# Binder-side mutations in a nanobody against DNA polymerase III subunit chi

The target is DNA polymerase III subunit chi from Pseudomonadota, possibly one domain of the full protein.

Target sequence: MTKVDFYTGSEDKLRTACQLSHKAMQNGLRVLLHAPDEDTADKLDKLLWHYPPTAFMPHCRSHEADASTMPVVIGRDENFPHSELLISLHNTCLPFFSRFERVIEIVSQDDAEAKLGRERYVFYKDRGYELRHFDLRKTN

Starting nanobody sequence: QVQLQESGGGLVQAGGSLRLSCAVSGITFSLLILYWYRQAPGKQRELVAIIRTDGVTNYADSAKGRFTISRDNTKNTVYLQMDNLKPEDTAVYYCNALLDFTDYWGQGTQVTVSS

The predicted pose of the binder on its target:
Amino acid sequence: MTKVDFYTGSEDKLRTACQLSHKAMQNGLRVLLHAPDEDTADKLDKLLWHYPPTAFMPHCRSHEADASTMPVVIGRDENFPHSELLISLHNTCLPFFSRFERVIEIVSQDDAEAKLGRERYVFYKDRGYELRHFDLRKTN
Amino acid sequence: QVQLQESGGGLVQAGGSLRLSCAVSGITFSLLILYWYRQAPGKQRELVAIIRTDGVTNYADSAKGRFTISRDNTKNTVYLQMDNLKPEDTAVYYCNALLDFTDYWGQGTQVTVSS
């Protein structure tokens, strides 16, 4: 059954996503980063080349020919090769989330974003998924 | 200190009824989403019923039509009325309260339904 991790209090959702992708890749996991729009996907693609600093993170877009061999894949639709870890950049729950062993939800410090994050948390909780919460504001 | 204290469990014959209560202290009750869960021996904990801050309810398929969740914000208490009980309802029943991203759990109350 899919396990869901909430990372709340993020100052920068894209940087948080890149850090978590790096951690997952170091643990041998294949990662799907799922973006809500092309602008977000392009920013993630560019950011993964140099953040976190000194990290080497081979990645591509889900529609590219070698996507299934890449440790990190950026997706926008339901066509993707990976099933281990989903990192969502959406403000709503993705309908295909249960195809993954683990889902990461990221919630920024912005009040409107936090409200949408609470709605996603309740969505998973009401359906009986295992939830863990990591408050990034308390990790200093 | 937040505390959730369940009561009202016990032994009951099949077809009977029980009312579970969960008294909550140390937190603003009206802000809570409240849940009842149960765990039978050798099984995973499962959701039974939900009541939101505005009183909207939802039920697992196994509970629909037989169980009713309610809340009394003046008594800081959430209830589970269980009717037409069956042996498969035998479990430890847990009260759970959610505020934002934080869960608070009670210790559980045993419900045993004999045939």

The structures and the verdicts below are both computed; they reflect how good an interface looks to a model, and no experiment stands behind them.

## Y35L + I50S + N96F + D103V

Residues are numbered sequentially along each chain, and the starting nanobody is the first parent. In it, the binder's Y35 (CDR1) packs against the target's K125 and hydrogen-bonds to D126, I50 (CDR2) packs on D126, N96 (CDR3) hydrogen-bonds to K125, and D103 (CDR3) hydrogen-bonds to Y121 and forms a salt bridge with K125. The mutant is strongly disfavored by the calculation, and the parent stays. None of the four new residues is placed with confidence. A likely reason is that L35, F96 and V103 cannot replace the polar side-chain bonds to K125 and D126, though the four changes are not separated.

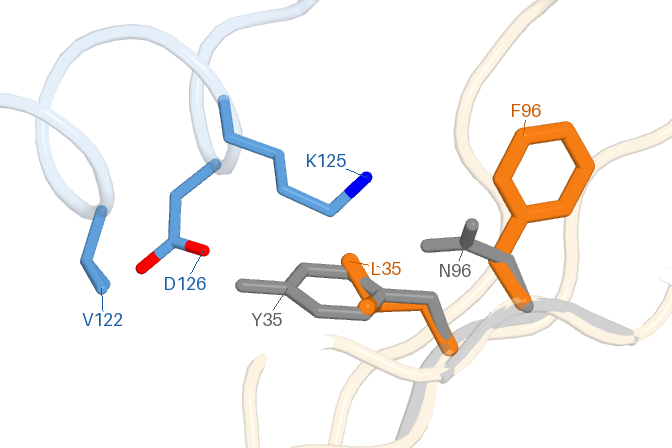
Close-up of Y35L and N96F, laid onto the earlier design's pose, near the target's V122, K125 and D126; the old side chains are gray, the new ones orange and the target's residues blue. Here and below, any dashes link polar atoms that lie close in one sampled model; a bond that most other predictions lack is treated as absent in the text.

## L31R

L31 lies in CDR1 and has no steady contact with the target. Replacing it with arginine swaps a greasy side chain for a long, positively charged one. The calculation neither favors nor disfavors this mutant, so the parent is kept. R31 finds no steady partner either, which probably explains why so large a change in chemistry matters so little.

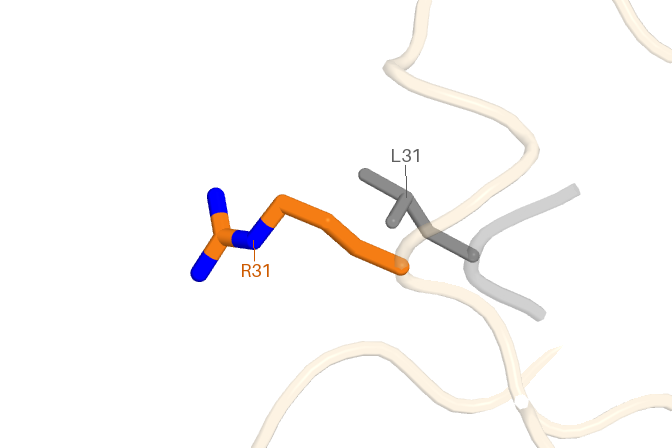
Close-up of L31R, with no target residue close enough to be drawn.

## Y35H + R52S + L98F + D103E

Two of these positions are new. The binder's R52 (CDR2) forms a salt bridge with the target's D126, and L98 (CDR3) packs on Y121 and K125. Y35 and D103 have the contacts already described. The mutant is strongly disfavored, and the parent is unchanged. The model finds no reliable placement for any of the four. Serine has no charge to set against D126, which may contribute, but the result belongs to the group and does not condemn any single change.

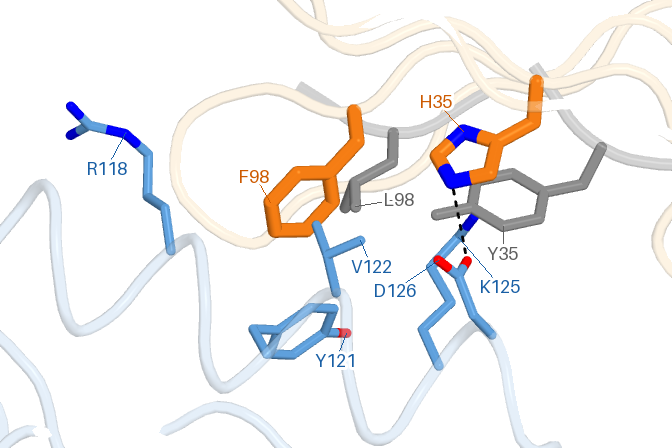
Close-up of Y35H and L98F, with the target's R118, Y121, V122, K125 and D126.

## D103E

Here the CDR3 change at position 103 is made alone. D103 hydrogen-bonds to the target's Y121 and pairs with the positive charge of K125; glutamate keeps the negative charge and adds one methylene group. The calculation favors this mutant, which becomes the new parent. E103 retains both the hydrogen bond and the salt bridge, and also packs on Y121 and K125. The longer side chain plausibly supplies that extra contact without giving up the charge pairing.

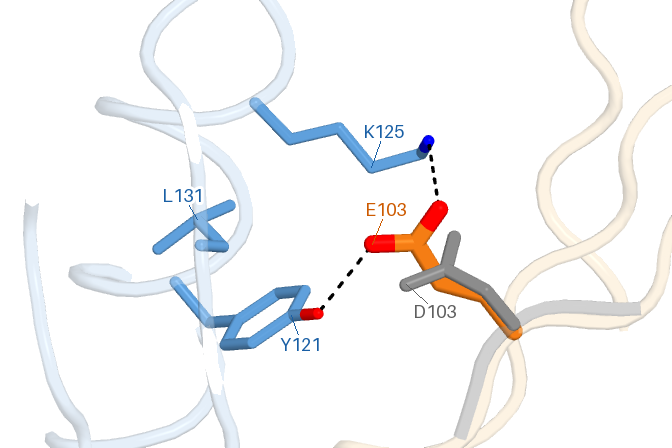
Close-up of D103E, with the target's Y121, K125 and L131.

## Y35L + R52K + F101H + E103D

This mutant returns position 103 to aspartate and changes three other residues. The most connected is the binder's F101 (CDR3), which packs on the target's F6, T8, V107, G117, R118, Y121 and H133, while its backbone hydrogen-bonds to H133. Y35 and R52 both engage D126, and Y35 also packs on K125. The calculation strongly disfavors the combination, and the parent with E103 stands. No new side chain has a dependable position. Histidine is smaller and more polar than phenylalanine, so it may fill this site less well, but the changes are not tested apart here.

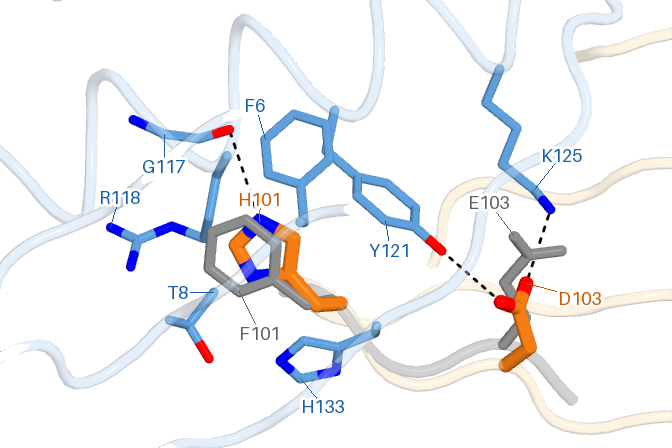
Close-up of F101H and E103D, with the target's F6, T8, G117, R118, Y121, K125 and H133.

## L98Y + L99F + F101M + E103S

All four changes fall in CDR3. L98 packs on the target's Y121 and K125, L99 has no steady contact, F101 holds its broad set of contacts, and E103 binds Y121 and K125. The mutant is strongly disfavored, and the parent remains in place. The predicted positions of the new residues are all uncertain. One plausible cost is the negative charge opposite K125, which serine cannot supply; the contributions of the other three changes stay unknown.

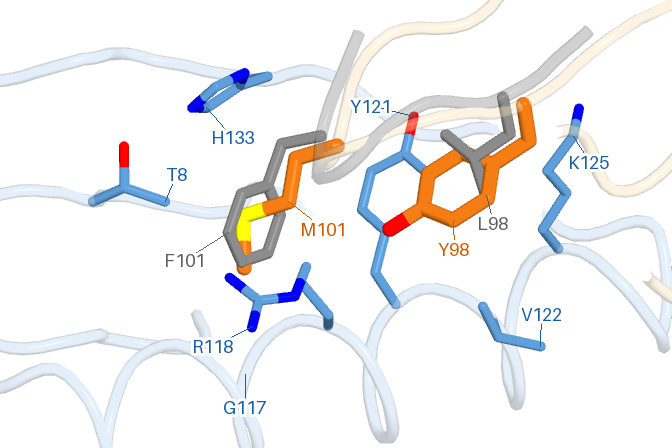
Close-up of L98Y and F101M, with the target's T8, G117, R118, Y121, V122, K125 and H133.

## I33E + Y35H + I50V + L98I

I33 (CDR1) packs on the target's V122, so glutamate would place a charge beside an aliphatic side chain. Y35 packs on K125 and hydrogen-bonds to D126, I50 packs on D126, and L98 packs on Y121 and K125. The calculation strongly disfavors this mutant, leaving the parent as it was. The model cannot settle the four new residues. The mismatch between E33 and V122 is a reasonable suspect, since I50V and L98I are mild changes, but it is not isolated.

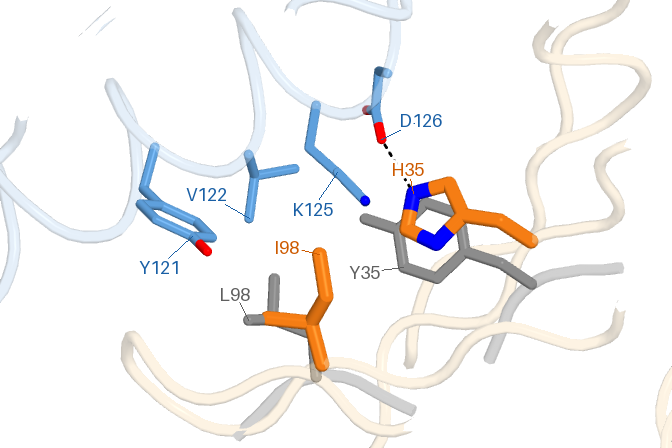
Close-up of Y35H and L98I, with the target's Y121, V122, K125 and D126.

## S30V + R52K + N58E + L99R

Of these four residues, only R52 (CDR2) touches the target steadily, through its salt bridge with D126. S30 (CDR1), N58 (CDR2) and L99 (CDR3) have no steady contact. The mutant is favored by the calculation, and all four changes pass into the new parent. K52 keeps the salt bridge, as its positive charge would suggest. V30 and R99 still touch nothing steadily, and E58 brings a negative charge close to the like-charged D126, normally an unfavorable arrangement. The contacts therefore do not explain the gain, and no one change can claim it.

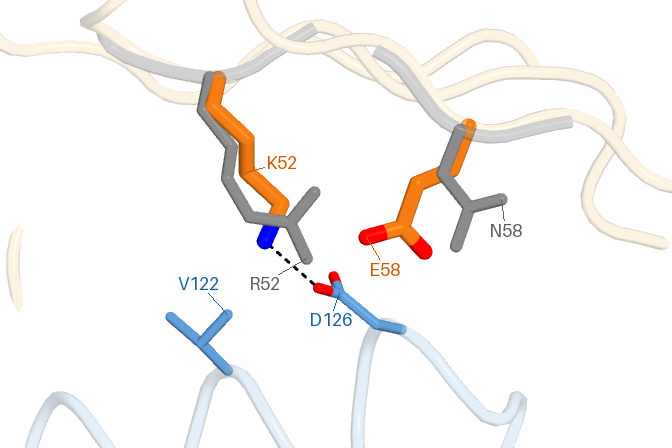
Close-up of R52K and N58E, with the target's V122 and D126.

## Y35M

This mutant tests Y35 alone. The tyrosine packs on the target's K125 and hydrogen-bonds to D126; methionine is similarly extended but has neither the ring nor the hydroxyl. The change is strongly disfavored, and the parent is retained. M35 still packs on K125, but the bond to D126 disappears. Around it, the binder's Y37 gains packing on K125 while L98 loses its own. Losing the polar link to D126 is the likeliest cost.

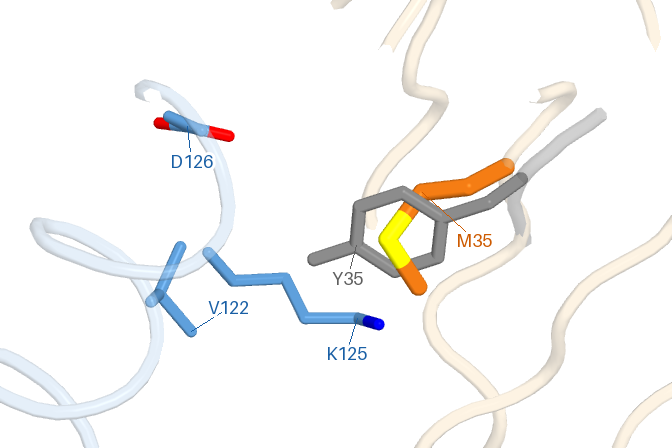
Close-up of Y35M, with the target's V122, K125 and D126.

## Y35G + N96T + D100I + F101H

D100 (CDR3) packs on the target's R118 and forms a salt bridge with it. The other three residues are Y35, which contacts K125 and D126, N96, which hydrogen-bonds to K125, and F101 with its wide packing surface. The calculation strongly disfavors the mutant, and the parent holds. None of the replacements is confidently positioned. Isoleucine cannot pair with the charge of R118, and glycine has no side chain to reach K125 or D126, so contacts are probably lost at several points at once.

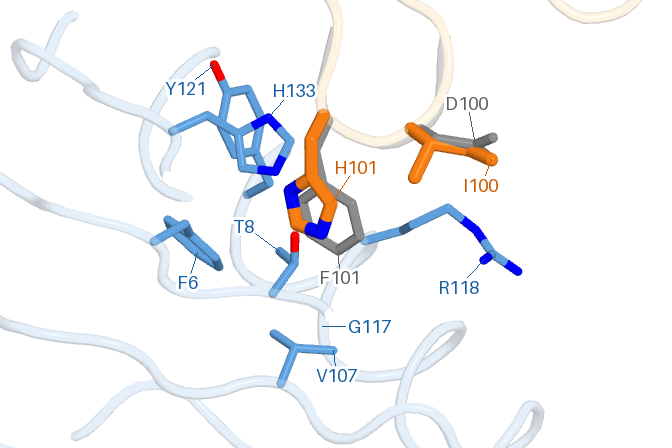
Close-up of D100I and F101H, laid onto the earlier design's pose, with the target's F6, T8, V107, G117, R118, Y121 and H133.

## F101Q

Glutamine takes the place of F101 with no other change, exchanging an aromatic ring for a flexible polar chain. The mutant is strongly disfavored, and the parent is kept. Q101 still packs on the target's R118, Y121 and H133, its backbone still bonds to H133, and its side chain gains a hydrogen bond to the backbone of G117. Packing on F6, T8, V107 and G117 is gone. The new polar bond apparently does not repay the lost aromatic packing.

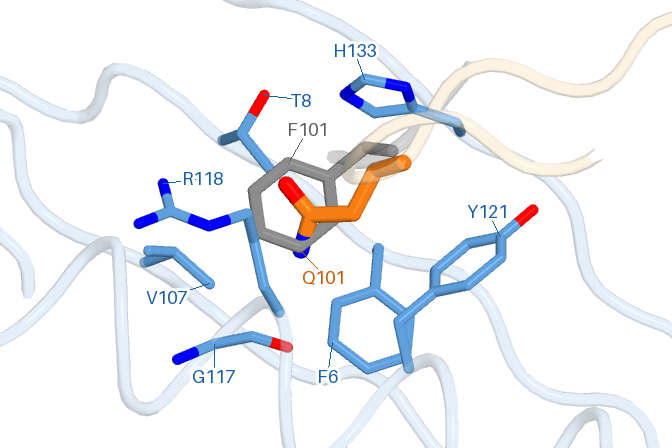
Close-up of F101Q, with the target's F6, T8, V107, G117, R118, Y121 and H133.

## F101T

The same position now receives threonine, a much smaller residue. Again the calculation strongly disfavors the change, and the parent carries on. T101 packs only on the target's R118 and Y121, although its backbone keeps the hydrogen bond to H133. The surviving backbone bond is evidently not enough, and the short side chain probably leaves much of the site unfilled.

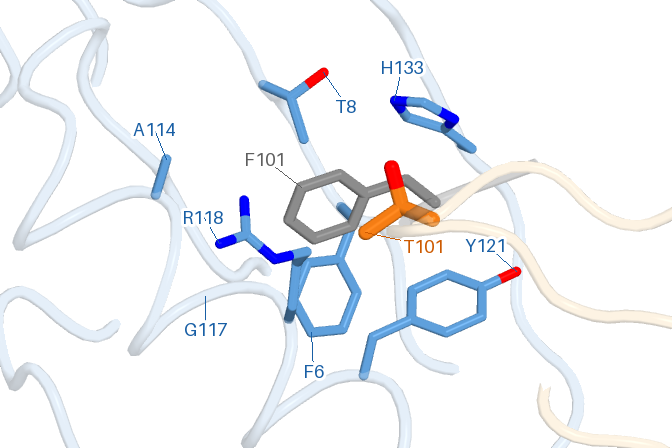
Close-up of F101T, with the target's F6, T8, A114, G117, R118, Y121 and H133.

## Y35N + I50L + L98W + F101Y

This mutant keeps an aromatic ring at 101, adding only a hydroxyl, and puts the much larger tryptophan at 98, where leucine packs on the target's Y121 and K125. It also changes Y35 and I50, which lie against D126. The combination is strongly disfavored, and the parent survives. No new residue has a trustworthy placement. The bulk of W98 may be hard to accommodate, but the result does not show whether tyrosine at 101 would be acceptable alone.

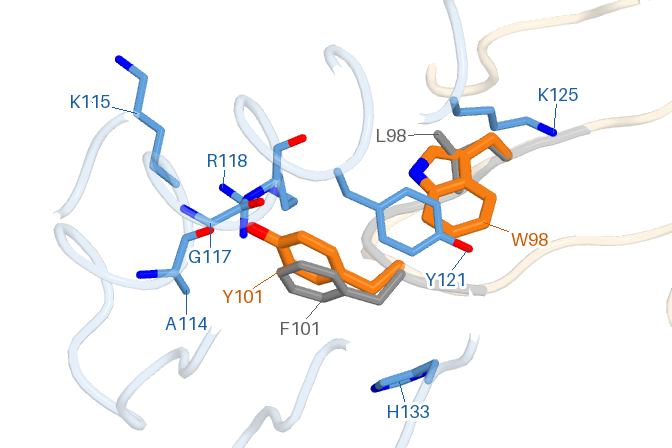
Close-up of L98W and F101Y, laid onto the earlier design's pose, with the target's A114, K115, G117, R118, Y121, K125 and H133.

## N96F

N96 is changed by itself, from a small polar residue that hydrogen-bonds to the target's K125 to a large aromatic one. The calculation strongly disfavors the mutant, and the parent stays. F96 packs on K125 but cannot replace the side-chain hydrogen bond. The binder's Y37 also loses its hydrogen bond to K125, and L98 its packing there. The bulkier ring probably disturbs the neighboring contacts around this lysine.

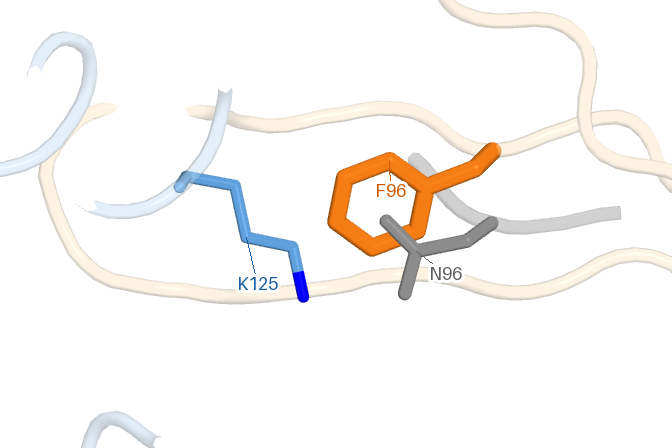
Close-up of N96F, with the target's K125.

## N96F + L98N + F101L + E103L

Four CDR3 contact residues change together. N96, L98 and E103 all meet the target's K125, the last two also touch Y121, and F101 provides the broadest packing. The mutant is strongly disfavored, and the parent is not replaced. The modelled positions of all four are unreliable. N96F is already strongly disfavored alone, and L103 also removes the negative charge facing K125, so the combined result is unsurprising.

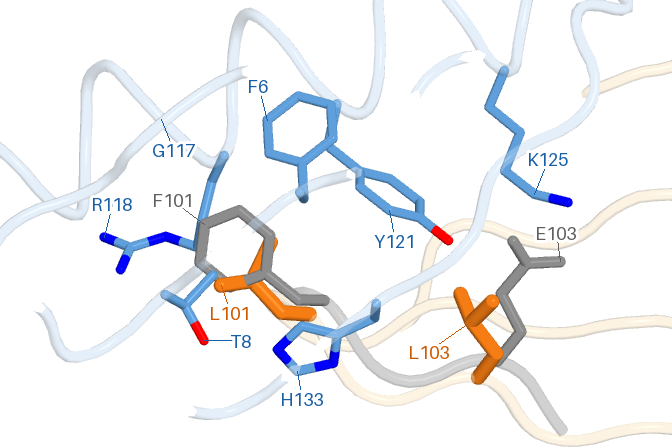
Close-up of F101L and E103L, laid onto the earlier design's pose, with the target's F6, T8, G117, R118, Y121, K125 and H133.

## L31D + L34F + E58N + E103D

L31 and L34, both in CDR1, have no steady contact with the target. E58 sits near the like-charged D126, and E103 bonds to Y121 and K125 while packing on both. The calculation rates this mutant about level with the parent, which is retained. D31, F34 and N58 make no steady contact. D103 keeps its hydrogen bond and salt bridge but loses the packing. Relief of the repulsion at 58 may offset that loss, though the combination cannot prove it.

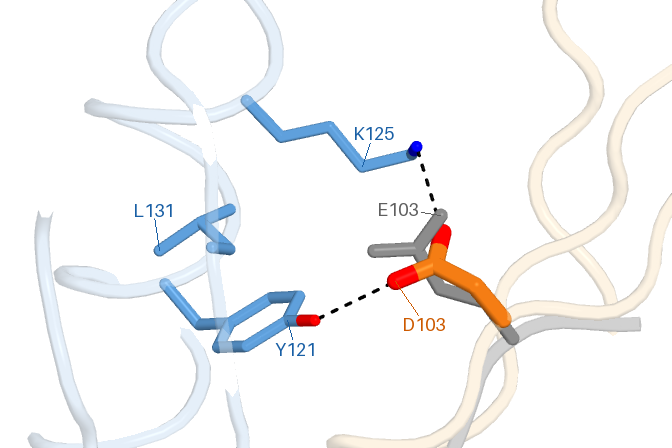
Close-up of E103D, with the target's Y121, K125 and L131.

## K52N + L98D + D100N + F101L

K52 and D100 form salt bridges with the target's D126 and R118 respectively, L98 packs on Y121 and K125, and F101 makes its many contacts. The mutant is strongly disfavored, and the parent remains. The model commits to no position for the new residues. Asparagine at 52 and 100 would remove both charge pairings, a likely part of the cost, but the four changes are not separated.

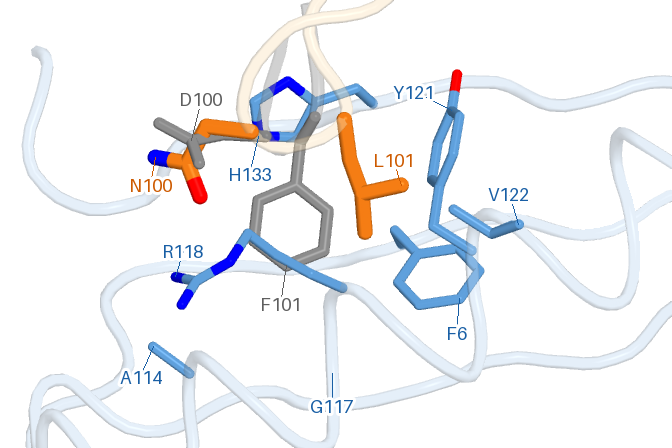
Close-up of D100N and F101L, laid onto the earlier design's pose, with the target's F6, A114, G117, R118, Y121, V122 and H133.

## The overall best design

The best design carries D103E together with S30V + R52K + N58E + L99R, and the calculation strongly favors it over the starting nanobody.

Final nanobody sequence: QVQLQESGGGLVQAGGSLRLSCAVSGITFVLLILYWYRQAPGKQRELVAIIKTDGVTEYADSAKGRFTISRDNTKNTVYLQMDNLKPEDTAVYYCNALRDFTEYWGQGTQVTVSS

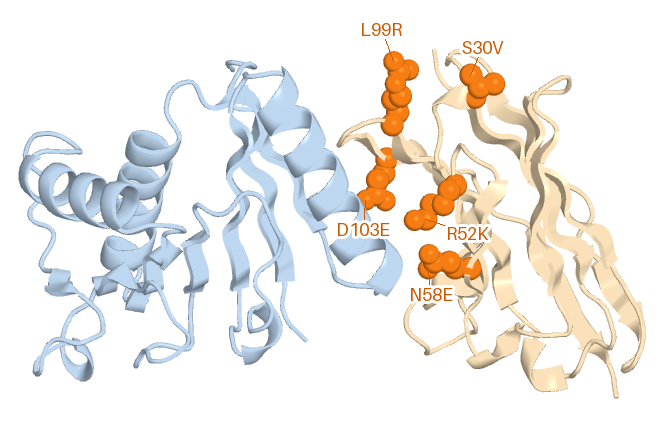
The whole final complex, with the target pale blue, the binder pale orange and the side chains that differ from the start shown as orange spheres.

## What this target wants from a binder

The predictions favor a large aromatic side chain at binder position 101, resting among the target's F6, T8, V107, G117, R118, Y121 and H133. Phenylalanine is the only residue that succeeds there: glutamine and threonine fail alone, while histidine, methionine, leucine and tyrosine fail only in combinations, which leaves tyrosine in particular open.

Around the target's K125 and D126, the predictions favor polar and charged partners. Tyrosine suits position 35, where methionine alone is strongly disfavored, and asparagine suits 96, where phenylalanine alone is too. Position 103 needs a negative charge facing K125. Glutamate is favored over aspartate in the direct comparison, but the reverse change costs nothing visible when made with three others, so the preference is modest. A positive charge at 52, arginine or lysine, can pair with D126.

Other positions are less certain. Aspartate at 100 matches R118, leucine at 98 packs on Y121 and K125, and isoleucines at 33 and 50 sit against V122 and D126; replacements at these four fail only in groups. Position 31 tolerates very different residues. Glutamate at 58 belongs to the best design, yet its closeness to D126 makes it a questionable feature rather than a lesson to copy. What the predictions advise against most clearly is trading the aromatic ring at 101 for a smaller or polar side chain, or the polar groups at 35 and 96 for greasy ones.